Engineer: The target is a ferroxidase from Tremellomycetes.

Target sequence: MFRPTLVRALRAARPLATRPSARAISTLPTLTTRFTAPPRTRAASSTPHGDPQIAEGIEVRSLTDNEYHDLADESMDTLHENLEALCEDFGPPDWEVEYSSGVMTLILPPHGTYVINKQPPNHQIWVSSPFSGPARFSLSPEGIWVHHRRKGVQLGALLDGELKDLVKGGWEGVGLK

Starting binder: MSEEEERQLRRIAEILEEQFRRFADEVEEDEDLGKVYIPSEDGDYLLVYDRDTGRFRIEELRR

Modelled complex:
């Protein structure tokens, strides 16, 4: 499980490919402790898997389905509004955001496309970032969407950090805590 | 799922396939990152990333 070979490959791939900005402070590929979550062979036949995926020490709020939809929809609407402002007021003309059928796409040529959507079975929000890859976020007792495995990583701060680097300033962020 | 929904979902999957190739090790460590719930008019679906092929497949979720 803890195989040095995988860590070595990740290191070699990152530092050479993304050269010109030395803005990231120490941007090692995630040396994160591997959460070996081997695929559960019966995942397709059971209730949502959110709890087994959540790392030790990450506190999440227990929600009813109705509470989840209310809070997640509010967050998704806030994201949509502020990402529209990013594209309209701060980005080039070919940046766009769409939120339809429960899936949000933020298209940022030449950087790539974010895909963001709700995950009702696990009461989560899922994100694919062209910069940091896929992630899942759960709602904390304080009302903050927190990464399901990495302490101190929050959805709003992650997006703000990645997106503010792409514009010259003045955009206030996605509006999430 | 309608043909329009399936075509749109395939378009999203192709975007994700291109990006996921850069993050294959993270998906290997946590396969649930490559499983995405998608609601539809006629039921629920799951996009599932296959690391070996680099493709998403669409699975129907049944009750």
């Amino acid at each position: 499980m803890f195989r040095p070979t995988l860590v070595r490959a990740l290191r070699a791939a990152r530092p050479l490919a993304t050269r010109p900005s030395a803005r990231a402070i120490s941007t090692l590929p995630t040396l994160t402790t591997r959460f070996t979550a081997p695929p559960r062979t019966r995942a397709a036949s059971s209730t949502p898997h959110g709890d087994p995926q959540i790392a030790e020490g990450i506190e999440v709020r227990s929600l009813t389905d109705n509470e989840y939809h209310d809070l997640a929809d509010e967050s998704m609407d806030t994201l949509h509004e502020n990402l529209e402002a990013l594209c309209e007021d701060f980005g080039p003309p070919d940046w766009e955001v769409e939120y339809s059928s429960g899936v949000m796409t933020l298209i940022l040529p030449p950087h790539g496309t974010y895909v963001i959507n709700k995950q009702p079975p696990n009461h989560q929000i899922w994100v694919s970032s062209p910069f940091s890859g896929p992630a899942r976020f759960s709602l904390s007792p304080e009302g903050i969407w927190v990464h399901h495995r990495r302490k101190g990583v929050q959805l709003g701060a992650l997006l703000d950090g990645e997106l503010k680097d792409l514009v010259k300033g003045g955009w206030e962020g996605v509006g999430l805590k | 799922m309608s043909e329009e929904e399936e075509r749109q979902l395939r378009r999203i999957a192709e975007i994700l396939e291109e990006q996921f190739r850069r993050f294959a090790d993270e998906v290997e460590e946590d396969e649930d990152l490559g499983k995405v719930y998608i609601p539809s008019e006629d039921g629920d679906y799951l996009l599932v990333y296959d690391r070996d092929t680099g493709r998403f497949r669409i699975e129907e979720l049944r009750r």

Analyst: The structures and the binding effects discussed here are all computed, not measured; plausible as they are, they remain predictions.

Engineer: The first step starts from that binder as the baseline. It puts leucine in place of Ile12, in the first helix, and arginine in place of Glu31, in a loop. What happens?

Analyst: Predicted binding is unchanged, so the baseline stays. Ile12 packs on the target's Val103 and Val115; leucine keeps only Val115. Residue 31 has no steady target contact before or after. Leucine is as greasy as isoleucine and about the same size, which probably explains the small effect.

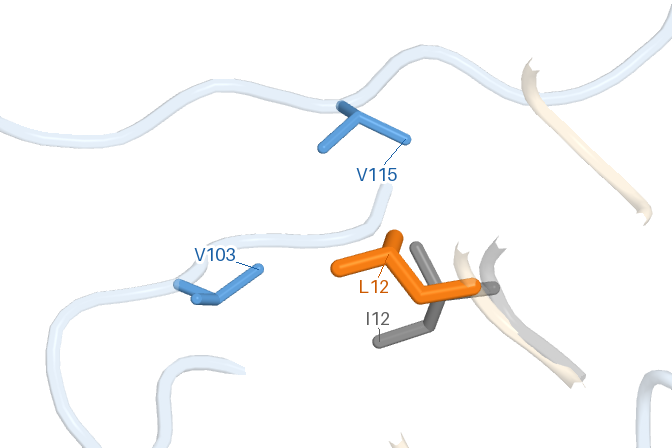
Leucine in place of the binder's Ile12, with the old side chain gray, the new one orange and the target's Val103 and Val115 blue. Throughout, dashed lines are the polar contacts of just the one model drawn; the text follows the consensus of the predictions, so the two can differ.

Engineer: Next, histidine in place of Phe20 in the helix, glutamate in place of Asp30 in the loop, and leucine in place of Tyr37 in the first strand?

Analyst: The modelled interface deteriorates badly, and the baseline stays. Phe20 packs on the target's Trp126 and Pro134, and histidine loses both. Glu30 keeps the salt bridge to the target's Arg149 but not the hydrogen bond to His148. Leu37 still packs on Pro120 and Pro121, though its backbone now bonds only Gln119, not Asn117. A likely factor is the swap of a large greasy ring for a smaller, more polar one, but the step doesn't separate the three changes.

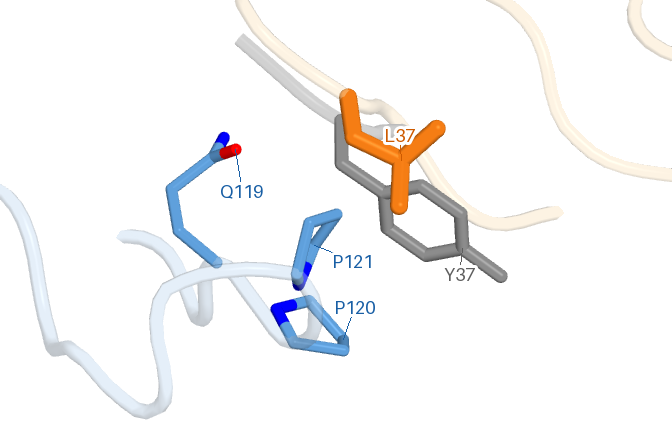
Leucine in place of the binder's Tyr37, near the target's Gln119, Pro120 and Pro121.

Engineer: Now glutamine in place of Ile15 in the first helix, with arginine in place of Glu26 in the second?

Analyst: This pair is predicted to be neutral and isn't carried forward. Gln15 still packs on the target's Thr113 and adds a hydrogen bond to it. Glu26 makes only slight contact with Ser132 and Pro134, whereas the arginine side chain bonds to the backbone of both and packs on Pro134. Meanwhile Ile12 loses Val103. The new polar contacts may simply offset lost greasy packing.

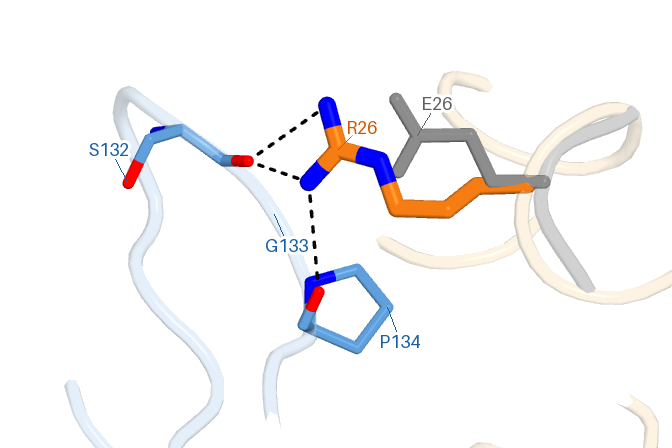
Arginine in place of the binder's Glu26, near the target's Ser132, Gly133 and Pro134.

Engineer: What about alanine in place of Pro39 and methionine in place of Ser40, both in the first strand?

Analyst: Predicted binding is improved, and both changes enter the baseline. The contacts explain little of it: neither original residue has a steady one, Ala39 only grazes the target's Ser101, and Met40 has none yet. The gain belongs to the pair.

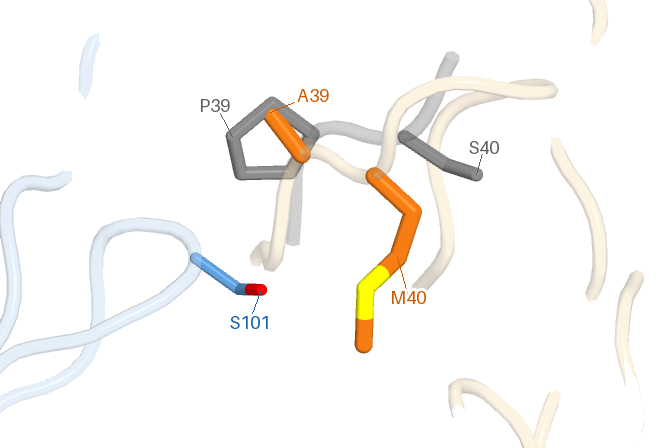
Alanine in place of the binder's Pro39 and methionine in place of Ser40, near the target's Ser101.

Engineer: On that new baseline, arginine in place of Leu16 in the helix and tyrosine in place of Phe23 in the loop?

Analyst: Together they are expected to reduce affinity sharply, so neither is kept. Leu16 packs on the target's Val115 and Trp126; arginine instead hydrogen-bonds to Asn117 and Ser128. Tyr23 bonds to the backbone of Phe131 and still packs on Ser132, Gly133 and Pro134, but no longer on Phe131 itself. Putting a charge where a greasy side chain sat is the likelier problem, though the step can't prove it.

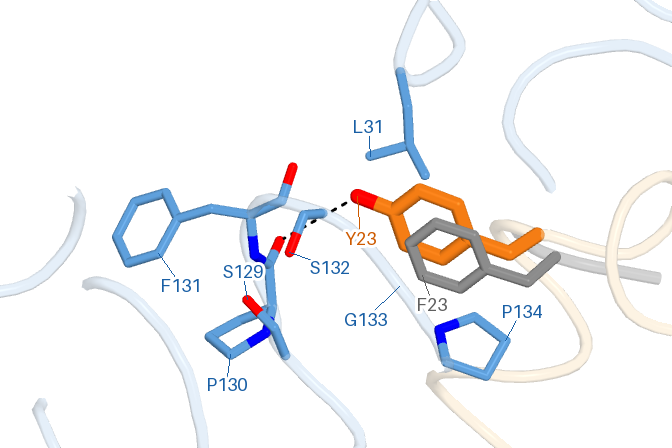
Tyrosine in place of the binder's Phe23, near target residues including Pro130, Phe131 and Pro134.

Engineer: Then glutamine in place of Leu33 in the loop, and aspartate in place of Tyr37 in the strand?

Analyst: Much worse on prediction; the baseline stands. Gln33 keeps Leu33's packing on the target's Pro134, Ala135 and Arg136, and its side chain hydrogen-bonds to Trp126, His148 and the backbone of Ala135. Asp37 keeps the backbone bonds to Asn117 and Gln119 but packs only on Pro121, not Pro120. So the contact list alone doesn't account for the drop. One possible cause is the cost of burying more polar groups.

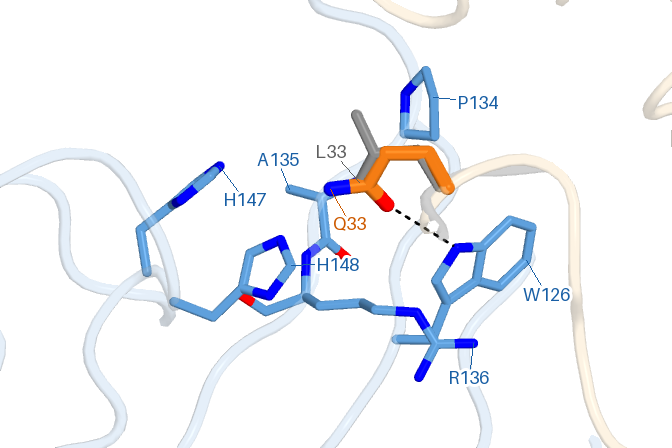
Glutamine in place of the binder's Leu33, near target residues including Trp126, Pro134, Ala135 and Arg136.

Engineer: Alanine in place of Leu16, with methionine in place of Glu29 in the second helix?

Analyst: That step is predicted to be strongly deleterious, and it is dropped. The model no longer settles on a reliable bound arrangement, so there are no new contacts to compare. Before the step, Leu16 packs on the target's Val115 and Trp126, while Glu29 has no steady contact. Alanine is too small to replace leucine's bulk, a plausible cause, but the methionine isn't ruled out.

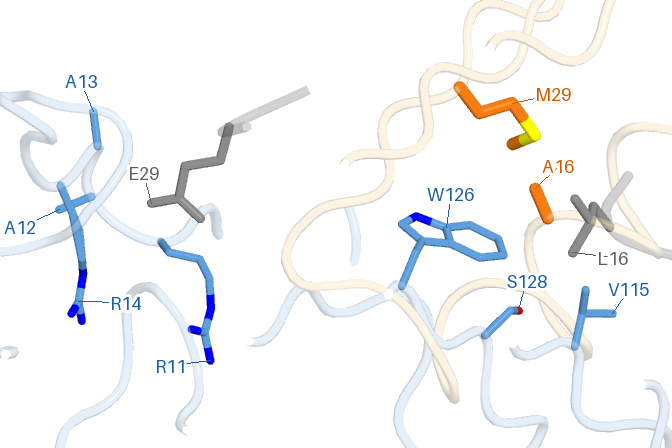
Alanine in place of the binder's Leu16 and methionine in place of Glu29, near target residues including Val115, Trp126 and Ser128.

Engineer: Phenylalanine in place of Gln8, near the start of the helix, and valine in place of Tyr37?

Analyst: The modelled interface improves, and both changes join the baseline. Gln8 only brushes the target's Ser100; Phe8 packs on Ser100, Ser101 and Val103. Val37 gives up the packing on Pro120 and Pro121 but keeps its backbone bonds to Asn117 and Gln119. Met40, already in the baseline, now packs on Ser101. The new greasy contact at position 8 is the likelier source of the gain, though this step alone can't show it.

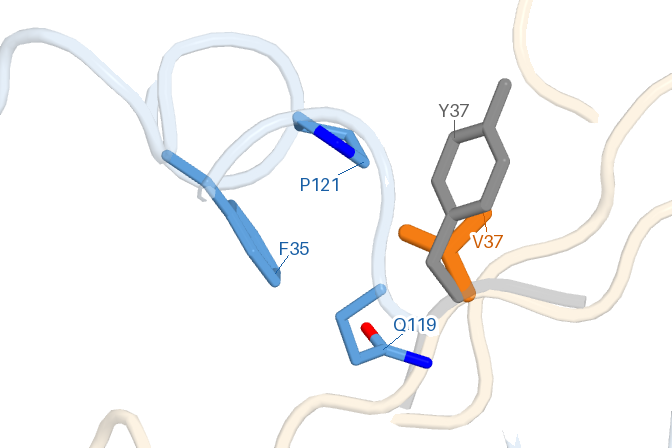
Valine in place of the binder's Tyr37, near the target's Phe35, Gln119 and Pro121.

Engineer: From there, tyrosine in place of Arg21 in the helix, histidine in place of Leu33, and serine in place of Val37?

Analyst: Predicted binding is greatly reduced, and the baseline holds. Residue 21 has no steady contact either way. His33 still packs on the target's Pro134, Ala135 and Arg136 but loses the backbone bond to Trp126. Ser37 packs on Pro121 but loses its backbone bond to Asn117. As the pose shifts, Leu16 and Phe20 both come off Trp126. More polar side chains at 33 and 37 may suit these greasy surroundings less well; the step doesn't say which matters more.

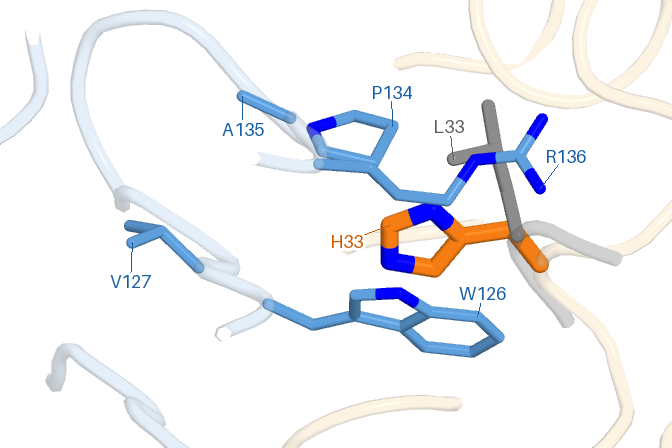
Histidine in place of the binder's Leu33, near target residues including Trp126, Pro134, Ala135 and Arg136.

Engineer: Proline in place of Arg22 in the helix, and aspartate in place of Glu59 in the last strand?

Analyst: No real change is predicted, and the baseline is kept. The Arg22 side chain bonds to the backbone of the target's Pro130, and proline loses that. Gln19 also loses its bond to Ser128, and Phe23 its packing on Phe131. Residue 59 stays clear of the target. Those losses would suggest a penalty, so the contacts don't explain the flat result.

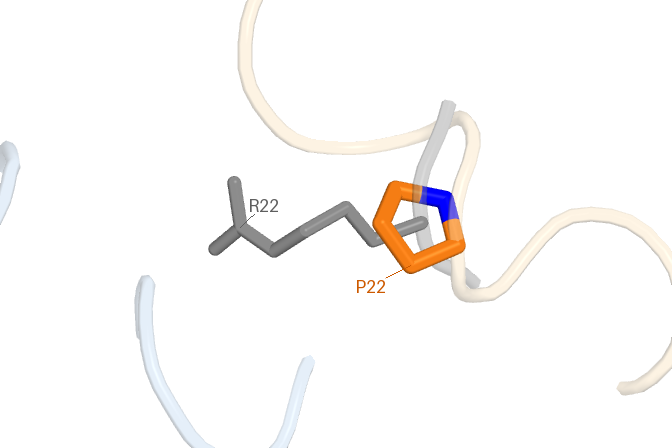
Proline in place of the binder's Arg22, with no target residue close enough to be drawn.

Engineer: Methionine in place of Arg21, and glutamate in place of Asp32 in the loop?

Analyst: Neutral again on prediction, so neither is carried forward. Residue 21 touches nothing steadily. Asp32 has a hydrogen bond to the target's Gln53 and a backbone bond to Arg136; Glu32 loses both but packs on Arg136. The negative charge is retained beside that arginine, which may help offset the losses.

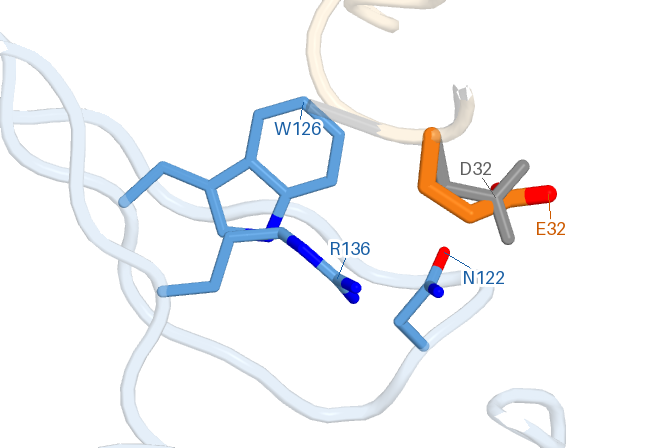
Glutamate in place of the binder's Asp32, near the target's Asn122, Trp126 and Arg136.

Engineer: Proline in place of Glu31, together with tyrosine in place of Val37, restoring the original residue there?

Analyst: Predicted affinity barely moves, and valine stays in the baseline. Tyr37 recovers the packing on the target's Pro120 and Pro121 and keeps both backbone bonds. Against that, Met40 leaves Ser101, and Asp32 comes close to the target's Asp51, where like charges should repel. Tyrosine and valine thus look similarly acceptable, with the caveat that Pro31 came along.

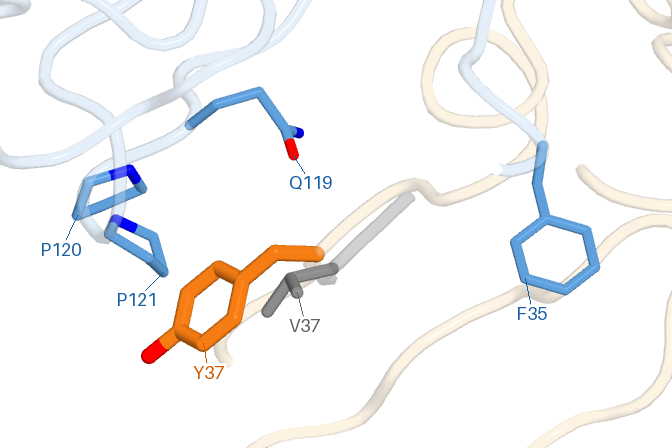
Tyrosine in place of the binder's Val37, near the target's Phe35, Gln119, Pro120 and Pro121.

Engineer: Glutamate in place of Phe23, lysine in place of Leu33, and leucine in place of Glu59?

Analyst: The step is predicted to be severely deleterious, and the baseline remains. No reliable bound arrangement emerges, so the new contacts can't be read. What is at stake is clear: Phe23 packs on the target's Phe131, Ser132, Gly133 and Pro134, and Leu33 on Pro134, Ala135 and Arg136. Charged groups probably fit those greasy roles poorly, and Lys33 would also bring positive charge near Arg136. The individual shares are unknown.

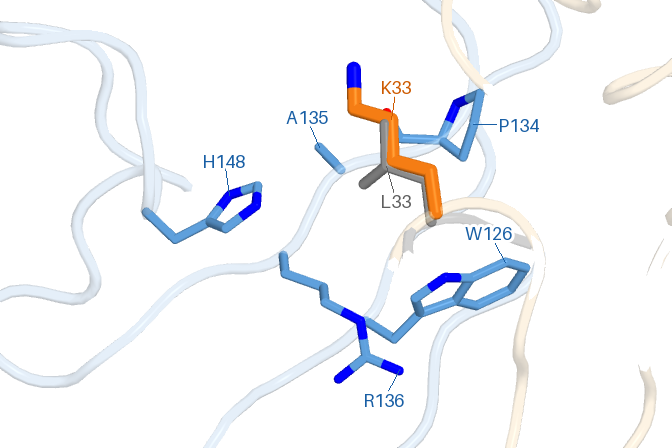
Lysine in place of the binder's Leu33, near target residues including Trp126, Pro134, Ala135 and Arg136.

Engineer: Arginine in place of Lys35 in the strand, with glutamate in place of Asp52 in a loop?

Analyst: Predicted binding holds level, and the baseline is untouched. Residue 35 meets the target's Arg136 through its backbone, and that bond survives. Residue 52 has no steady contact. Both changes also preserve charge, so a small effect is unsurprising.

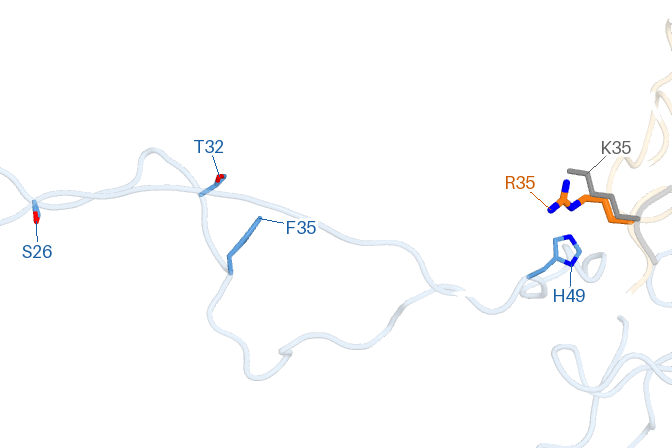
Arginine in place of the binder's Lys35, near the target's Ser26, Thr32, Phe35 and His49.

Engineer: Threonine in place of Glu5 and histidine in place of Gln19, both in the helix, plus glutamate in place of Asp32?

Analyst: This trio is predicted to be beneficial and becomes part of the baseline. His19 keeps the side-chain bonds to the target's Ser128 and the backbone of Thr113, stays packed on Pro130 and adds packing on Ser128. Glu32 now bonds to Asn122 and packs on Trp126 and Arg136, while Asp30 gains a salt bridge with Arg136. Residue 5 has no steady contact. Glutamate at 32 was neutral alongside Met21, so histidine may contribute, but nothing isolates it.

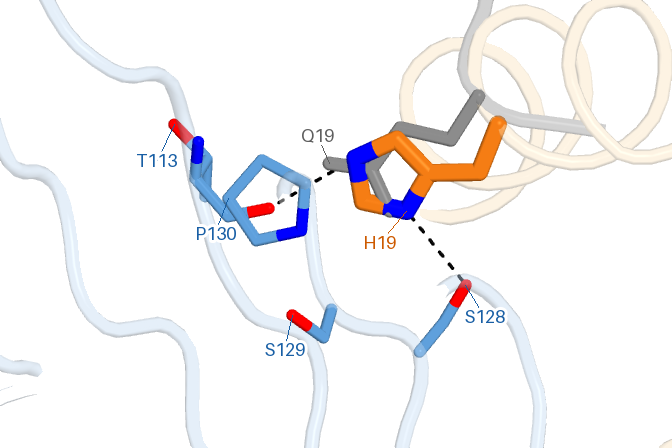
Histidine in place of the binder's Gln19, near the target's Thr113, Ser128, Ser129 and Pro130.

Engineer: With those in place, phenylalanine for Leu16 and tyrosine for Glu29?

Analyst: A large loss is predicted, and the baseline stays. Phe16 still packs on the target's Val115, as Leu16 does. Tyr29 loses Glu29's slight contact with Arg149. Elsewhere, Glu26 comes off Pro134 and Glu32 loses its bond to Asn122. Phenylalanine may be too bulky for leucine's place, but Tyr29 could share the blame.

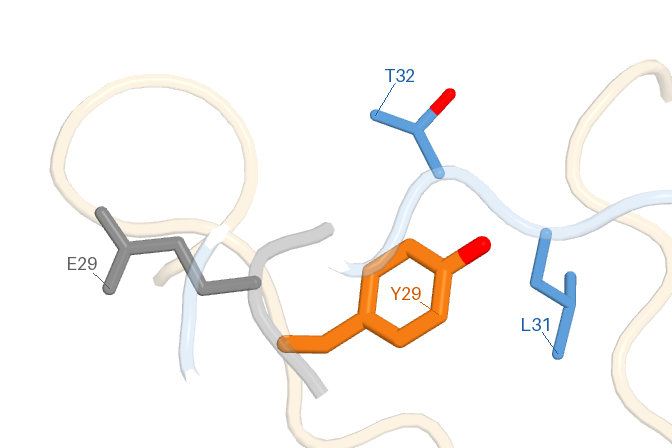
Tyrosine in place of the binder's Glu29, near the target's Leu31 and Thr32.

Engineer: Alanine in place of Glu18 in the first helix, with glutamate in place of Asp25 and leucine in place of Glu29 in the second?

Analyst: Predicted binding is reduced, though less drastically, and the baseline stands. Residues 18 and 25 never touch the target steadily, and Leu29 loses the faint contact with Arg149. The visible damage is indirect: Glu32 loses its bond to Asn122 and its packing on Trp126. Why these changes disturb it isn't clear from the contacts.

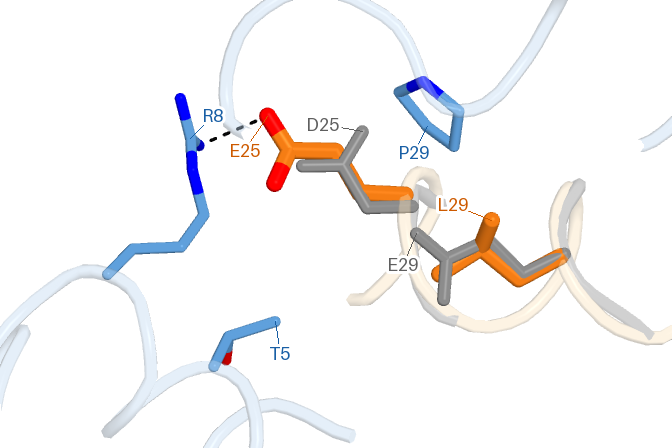
Leucine in place of the binder's Glu29 and glutamate in place of Asp25, near the target's Thr5, Arg8 and Pro29.

Engineer: Which design comes out best overall?

Analyst: The current baseline, predicted to bind far better than the start. It carries Thr5, Phe8, His19, Glu32, Val37, Ala39 and Met40.

Best design: MSEETERFLRRIAEILEEHFRRFADEVEEDEELGKVVIAMEDGDYLLVYDRDTGRFRIEELRR

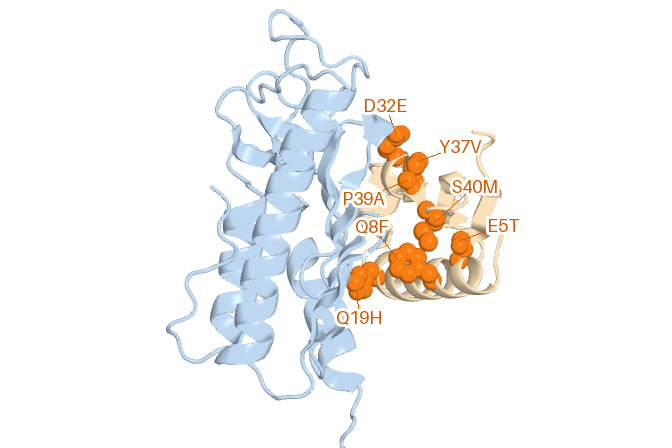
The whole final complex, with the target pale blue, the binder pale orange and the side chains that differ from the start as orange spheres.

Engineer: What does this target want from a binder?

Analyst: The predictions favor a greasy helix face, with Phe8, Ile12, Ile15 and Leu16 lying along the target's Ser100, Ser101, Val103, Thr113 and Val115. Position 16 looks the strictest: arginine, alanine and phenylalanine all came with large losses, always beside another change. Positions 12 and 15 tolerated leucine and glutamine.

Around the target's Pro130 to Arg136, they favor keeping Phe20, Phe23 and Leu33. Every replacement tried there was polar or charged and came with a large loss, again in company. Position 19 suits a side chain that can both hydrogen-bond and pack, as glutamine and histidine do.

Acids fit at 30 and 32, near the target's Arg136, Arg149 and His148. At 37, where the strand's backbone does much of the bonding, tyrosine or valine serves; leucine, aspartate and serine appeared only in steps that failed badly, so their own effects are uncertain.

Avoid putting charge or extra polarity into the greasy positions, even when new hydrogen bonds appear in the model. Be wary, too, of altering Glu29: its few contacts are slight, yet every step that changed it was predicted to be worse.